# Shaping a minibinder against a hemerythrin-like protein

The target is a hemerythrin-like metal-binding protein from Betaproteobacteria. Its binding site is mostly helical, with hydrophobic side chains alongside charged ones.

Target sequence: MPITRWNTDLSVGVEKLDTDHQQLIATMNTVFDALLQGNSASTARKALLTLQEYVNDHFLREEKWMLKNAYVELDRHKQEHDALRQHVARLLELPQHSDDQLAVEMLVVLRDWLLGHIARSDRAAAH

Starting binder, 81 residues: MSIEELAKTLNRGLNRVLILLWIRKGKKIYAKGGEAAARRYVLRKADEKLEEYKNSKFYRREDLEEFRRNVDKSIRRDIRQ

This is the structural model for those sequences.
């Protein structure tokens, strides 16, 4: 059973960004299932590497979209993006023998980012 | 689904995983040090997390109460297995 599912209420009105957010949710579900099954080691690290690539690509697309559509708090969004990017990088440096901790940290980071960033993007896109 | 409903769903899922992991370690402690030591470990972890949650905008008082009930239930049901 997934930790959560995509819902159109989570849409920010931009198809590419919505697709990126759906991939984030899929990553959360993969890590969540691995923790429940007691097989988090290889799954969590693979998911984290995928997340690093996704976070970098998604942030570039979102920043480009914000620039094209009106500069509203772009600098603050870039700071939030940098903070998440740095957090993901630190998680990748952790030894694999702490894999359950790694997986939990990934879920916490993704939850906070998903709730804070998507909710803020919905508010900004309310034009 | 609202952002509030999403937060509740994600928080419940995360809490479920945390309790599962604490109980797994608690079972190992039970095998070596008995039920009292195992129970103390799990409750300490839960108390630490509850203090963290009190400062979070994503957790309301009823969410904290639900979390604590689930911890207590999991200890009663699972710690000796």
């Amino acid at each position: 059973m997934p930790i959560t599912r995509w819902n159109t209420d989570l849409s920010v009105g931009v198809e590419k960004l919505d697709t990126d957010h759906q991939q984030l949710i899929a990553t959360m579900n993969t890590v969540f299932d691995a923790l429940l099954q007691g097989n988090s080691a290889s799954t969590a690290r693979k998911a984290l590497l995928t997340l690093q690539e996704y976070v970098n690509d998604h942030f570039l697309r979102e920043e480009k979209w914000m620039l094209k559509n009106a500069y509203v708090e772009l600098d603050r969004h870039k700071q939030e993006h940098d903070a998440l990017r740095q957090h993901v990088a630190r998680l990748l440096e952790l030894p694999q023998h702490s894999d359950d901790q790694l997986a939990v940290e990934m879920l916490v980071v993704l939850r906070d980012w998903l709730l804070g960033h998507i909710a803020r993007s919905d508010r900004a896109a309310a034009h | 689904m609202s952002i509030e409903e999403l937060a509740k769903t994600l928080n419940r899922g995360l809490n479920r995983v945390l309790i599962l992991l604490w109980i797994r370690k608690g079972k190992k402690i039970y095998a070596k040090g008995g039920e009292a030591a195992a129970r103390r470990y799990v409750l300490r972890k839960a108390d630490e997390k509850l203090e963290e949650y009190k400062n979070s905008k994503f957790y309301r008082r009823e969410d904290l109460e639900e979390f604590r009930r689930n911890v207590d239930k999991s200890i009663r049901r699972d710690i000796r297995q």

All structures and effects on binding described here are computed, and none is measured. Every change is in the binder, and each trial is compared with the baseline, the best design so far.

## 1. What does L6->D + L14->P do?

Predicted affinity decreases sharply, and no reliable binding pose emerges. In the baseline's first helix, L6 touches target L10 and L115, while L14 touches target L107 and V108. Aspartate would put charge among leucines and proline could disrupt the helix, so either may be responsible.

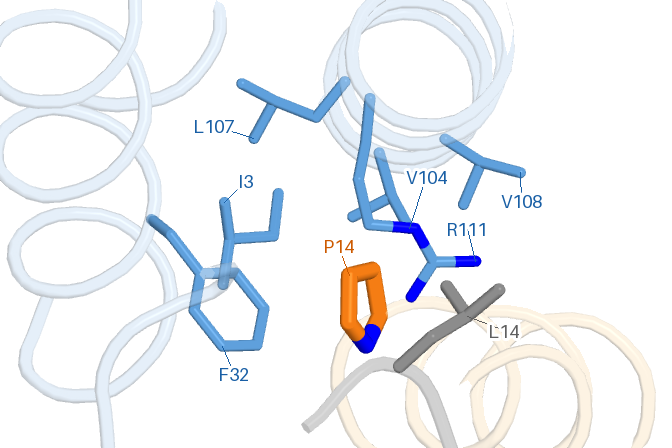
L14->P near target L107, V108 and R111, with the old side chain gray, the new one orange and target residues blue. Dashes in these pictures mark polar contacts in a single prediction; only those that persist from model to model count as bonds in the text.

## 2. How does L21->Y + F58->I fare?

The variant is predicted to bind far worse, with its placement uncertain. Binder L21 normally rests against target D100, and loop residue F58 against target L115. Tyrosine may crowd the first spot, or the shorter isoleucine may fail to cover the second.

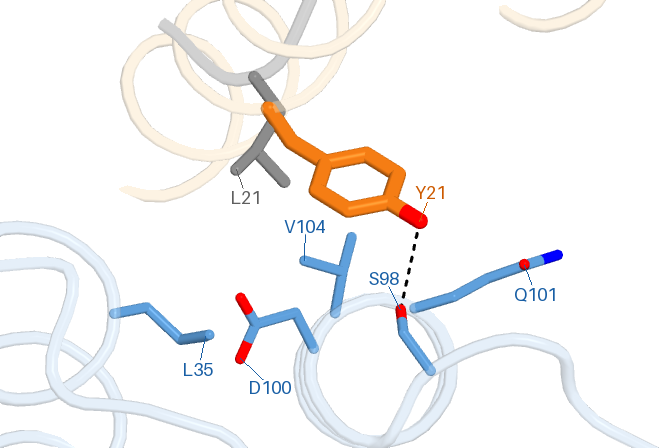
L21->Y beside target L35, D100 and V104.

## 3. What follows from L6->Y + T9->K?

Predicted affinity is much lower, and the complex cannot be modelled with confidence. Tyrosine may fit poorly where binder L6 meets target L10 and L115. Lysine brings length and positive charge to where binder T9 touches target T4.

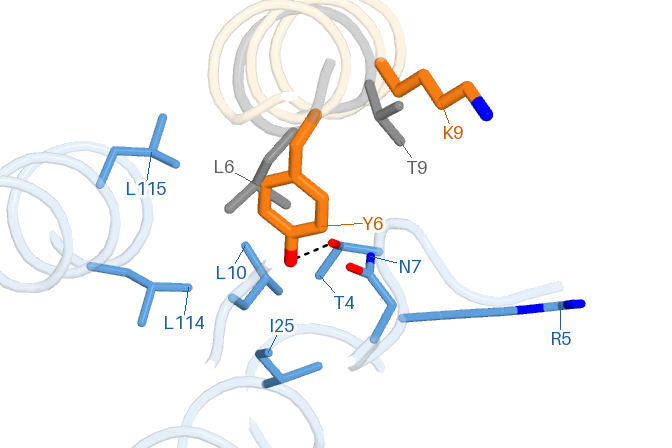
L6->Y + T9->K near target T4, R5, L10 and L115.

## 4. What happens with L6->F + V17->Q?

This design is predicted to bind far more weakly and has no dependable pose. Phenylalanine keeps position 6 hydrophobic but enlarges it. Glutamine puts a polar amide where binder V17 meets target F32 and L35, probably a poor match for their oily surfaces.

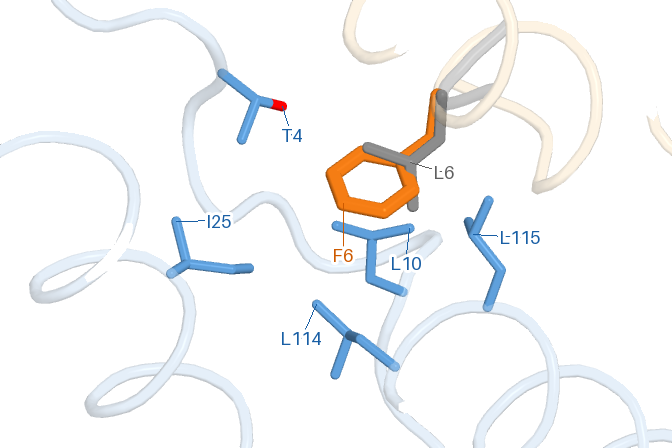
L6->F among target T4, L10 and L115.

## 5. How does L14->Y + F58->M compare?

Predicted affinity decreases greatly, leaving the new contacts uncertain. Tyrosine may be too large for the place binder L14 occupies against target L107 and V108. Methionine also replaces the flat ring lying on target L115 with a flexible chain.

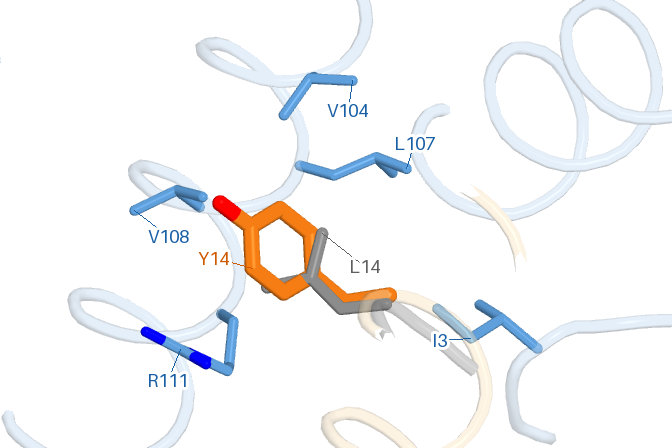
L14->Y, laid onto the earlier design's pose, near target L107, V108 and R111.

## 6. What is the effect of I3->M + R24->H?

The binder is predicted to bind much worse and cannot be placed reliably. Its original I3 contacts target L115 and A119, whereas R24 only grazes target L35 and G38. Losing isoleucine's branched shape or arginine's charge could matter, but the contacts do not settle which.

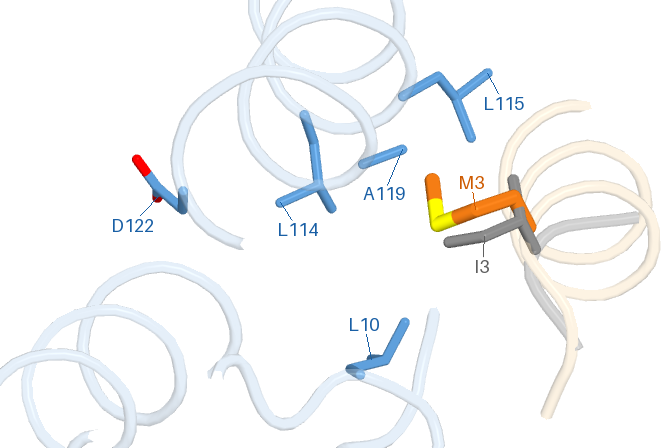
I3->M near target L10, L115 and A119.

## 7. What does T9->E + L14->I do?

Predicted affinity increases, and both changes enter the baseline. Binder E9 hydrogen-bonds to target T4, where threonine simply made contact. Binder I14 keeps target L107 and V108 and also reaches R111. Farther along, binder V17 gains target L36, and binder L21 gains target L35.

Isoleucine has leucine's size and hydrophobicity but branches closer to the backbone, which may seat the helix better. The new hydrogen bond could equally contribute.

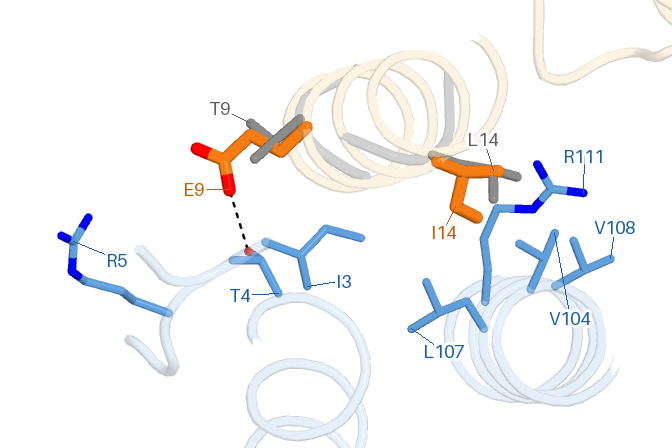
T9->E + L14->I with target T4, L107, V108 and R111.

## 8. How does L6->I + I14->R fare?

Predicted affinity is far lower, with no trustworthy pose. Arginine at position 14 would bring positive charge to hydrophobic target L107 and V108, next to the like-charged R111. Altered branching at position 6 may also disturb the fit against target T4 and L115.

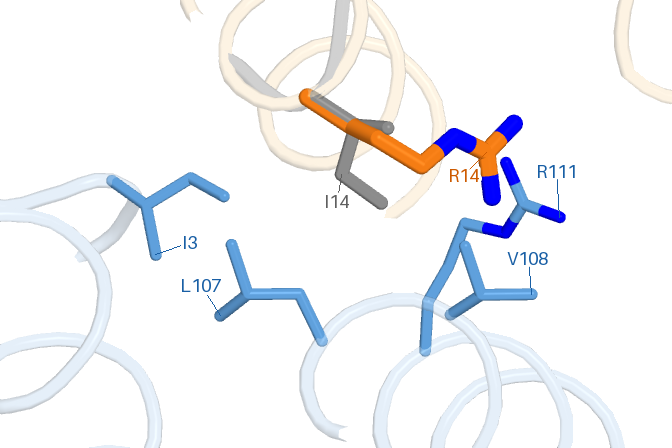
I14->R, superimposed on the earlier design's pose, beside target L107, V108 and R111.

## 9. What happens with A7->R + F58->Y?

The design is predicted to bind more tightly, so both changes carry forward. Binder R7 touches target L115, as alanine does. Binder Y58 preserves the ring's contact with target L115 while adding packing against D112 and a hydrogen bond to its backbone.

Tyrosine's hydroxyl plausibly anchors the loop, though its contribution is not separated from arginine's. The gain comes despite a lost salt bridge between binder R24 and target D100.

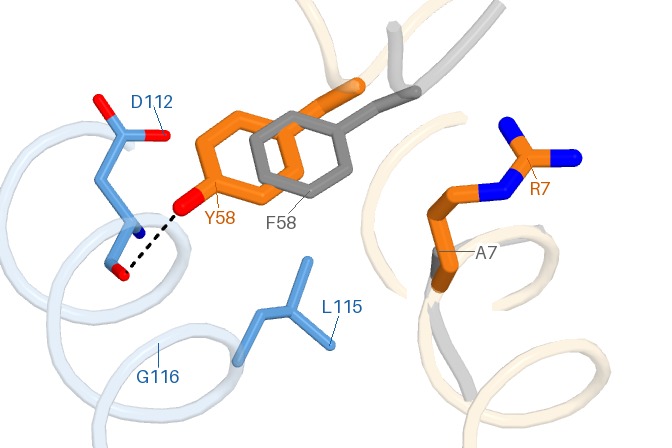
A7->R + F58->Y with target D112, L115 and G116.

## 10. What follows from R7->A + V17->F?

Predicted affinity decreases steeply. Binder A7 still touches target L115, and F17 adds target V104 to its contacts with F32, L35 and L36. Elsewhere, binder R16 and Y58 lose their packing against target L36 and D112, respectively, and binder Y59 loses its hydrogen bond to target R111. The larger ring may shift the binder, although removing arginine could also matter.

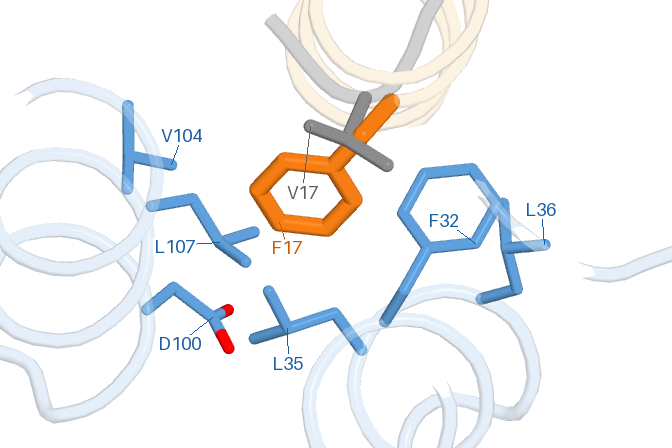
V17->F among target F32, L35, L36 and V104.

## 11. How does M1->V + I14->M compare?

This variant is predicted to bind much more weakly. Position 1 loses its backbone hydrogen bond to target D9. At position 14, methionine retains target L107 but gives up V108 and R111, suggesting that an unbranched chain fills this space less well.

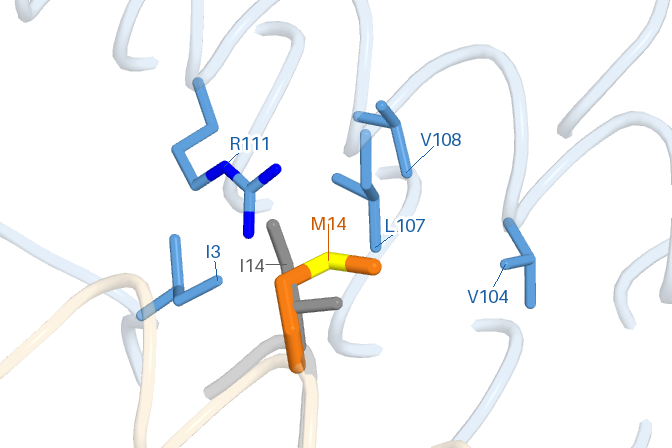
I14->M near target L107, V108 and R111.

## 12. What is the effect of K45->E + L50->I?

Predicted affinity stays about the same, and the baseline stands. Both positions lie in the binder's second helix without lasting target contact before or after, which probably explains why even a charge reversal matters little.

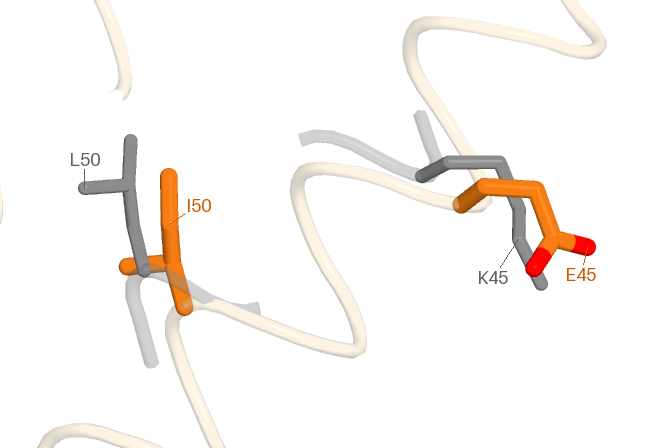
K45->E + L50->I, with no target residue close enough to draw.

## 13. What does E9->Q + L20->V do?

The binder is predicted to bind about as well, and neither change is kept. Its Q9 still hydrogen-bonds to target T4 and also packs against it, so negative charge appears unnecessary here. The smaller V20 maintains contact with target L36.

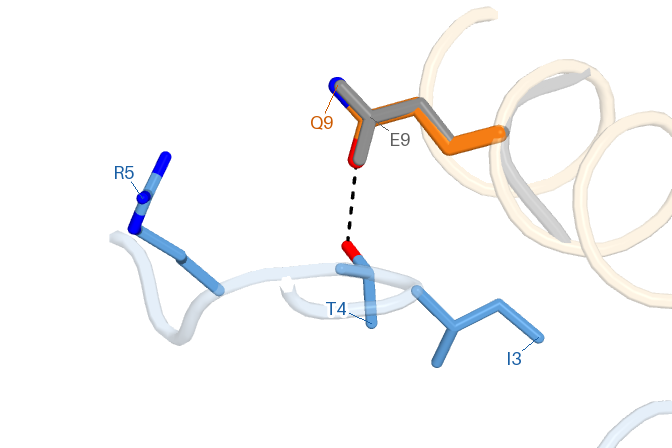
E9->Q beside target I3, T4 and R5.

## 14. How does R7->Y + L21->F fare?

Predicted affinity is much lower. Binder Y7 adds contact with target R111, F21 adds target V104, and binder R24 regains its salt bridge to target D100. However, binder Y58 no longer packs against target D112 and L115, and binder Y59 loses its hydrogen bond to target R111. The new rings may gain their contacts at the loop's expense.

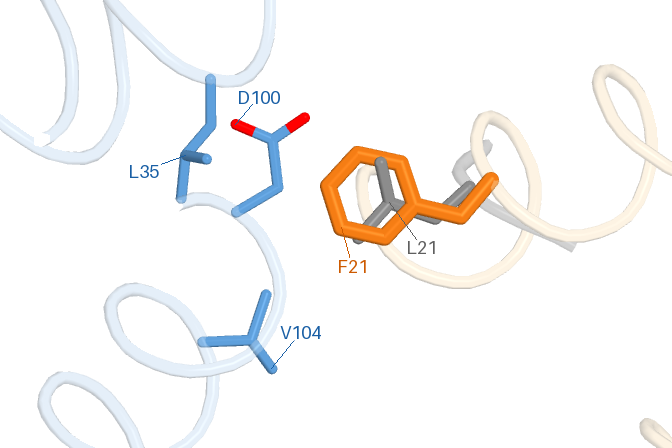
L21->F near target L35, D100 and V104.

## 15. What happens with L10->W + Y58->W?

The design is predicted to bind far worse. Binder W10 keeps target I3, T4, M28, R111 and L115, adding L114 and a hydrogen bond to T4. Binder W58 adds target G116 and still hydrogen-bonds to D112, though no longer to its backbone. These contacts do not readily explain the drop; the bulky rings may strain the fit.

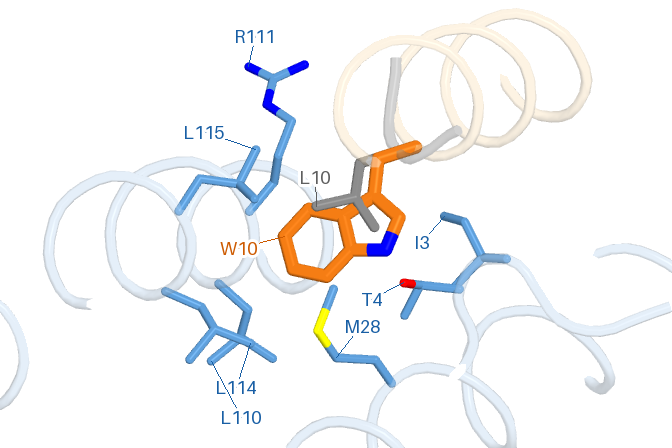
L10->W among target I3, T4, M28, R111, L114 and L115.

## 16. What follows from I14->W + L20->P?

Predicted affinity decreases heavily, and no convincing complex emerges. Tryptophan may overfill the space beside target L107, V108 and R111. Proline, which cannot donate a backbone hydrogen bond, may distort the helix where binder L20 meets target L36.

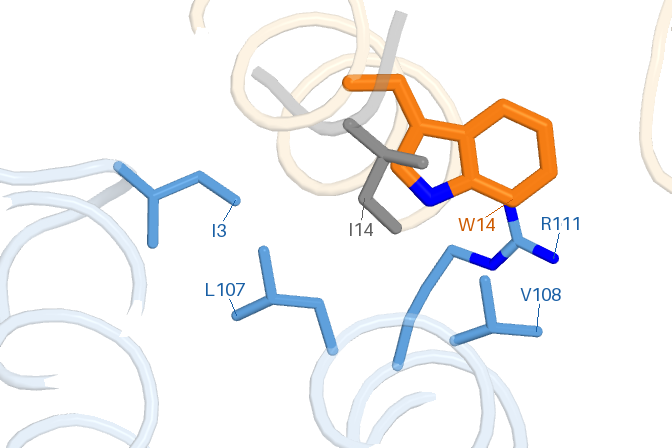
I14->W, placed on the earlier design's pose, near target L107, V108 and R111.

## 17. How does M1->H + Y59->F compare?

Predicted affinity is essentially unchanged, so the baseline remains. Position 1 loses its backbone hydrogen bond to target D9, but binder S2 now touches that residue. Binder F59 stays against target R111 without tyrosine's hydrogen bond, suggesting that neither bond is essential.

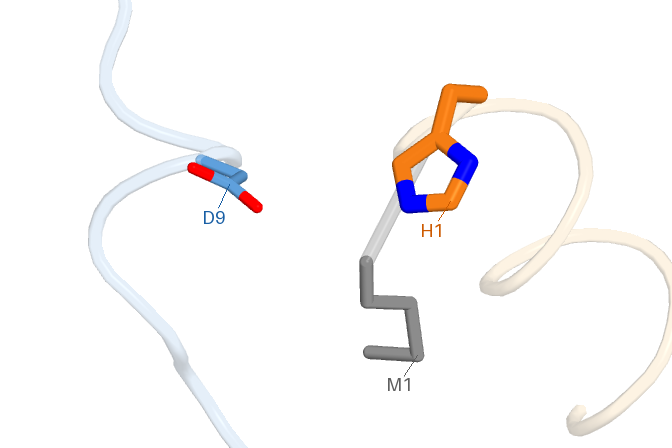
M1->H near target D9, with the old binder laid onto the new pose.

## 18. What is the effect of N11->W + I14->Q?

The variant is predicted to bind far more weakly, and its pose is uncertain. Tryptophan replaces the small amide that hydrogen-bonds to target R111, while glutamine brings a polar group toward target L107 and V108. Either mismatch could account for the loss.

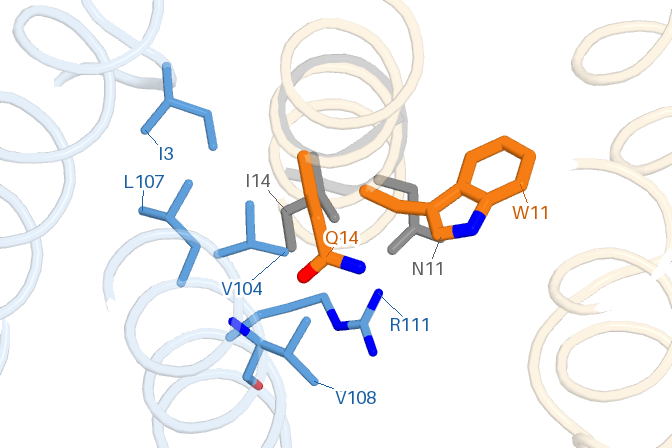
N11->W + I14->Q, laid onto the earlier design's pose, near target L107, V108 and R111.

## What does this target want from a binder?

The best design comes from trial 9 and carries A7->R + T9->E + L14->I + F58->Y. It is predicted to bind far better than the start, with a confidently modelled interface.

Final sequence: MSIEELRKELNRGINRVLILLWIRKGKKIYAKGGEAAARRYVLRKADEKLEEYKNSKYYRREDLEEFRRNVDKSIRRDIRQ

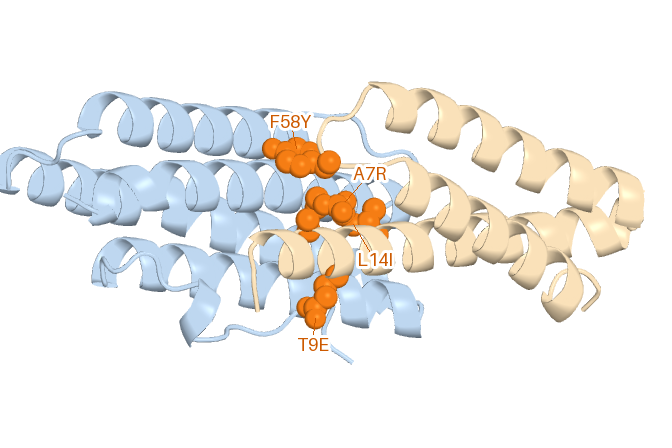
The final complex, with the target pale blue, the binder pale orange and side chains that differ from the start as orange spheres.

The predictions favor a helix with a face of moderately sized aliphatic side chains. Binder L6 and L10 meet the region around target L115, binder I14 and L18 cover target V104, L107 and V108, and binder V17, L20 and L21 cover target F32, L35 and L36.

Polar partners complete the favored interface: glutamate or glutamine at binder position 9 for target T4, and binder N11 for target R111. In the binder's loop, the predictions favor Y58 against target D112 and L115, together with R7 on the helix, and accept tyrosine or phenylalanine at position 59.

Because changes come in pairs, individual preferences remain inferences. Still, the predictions argue against proline in the binding helix and against charged, polar or bulky aromatic replacements on its hydrophobic face, especially at positions 6 and 14. They favor side chains that fit while leaving the loop seated, and extra contacts alone do not ensure higher predicted affinity.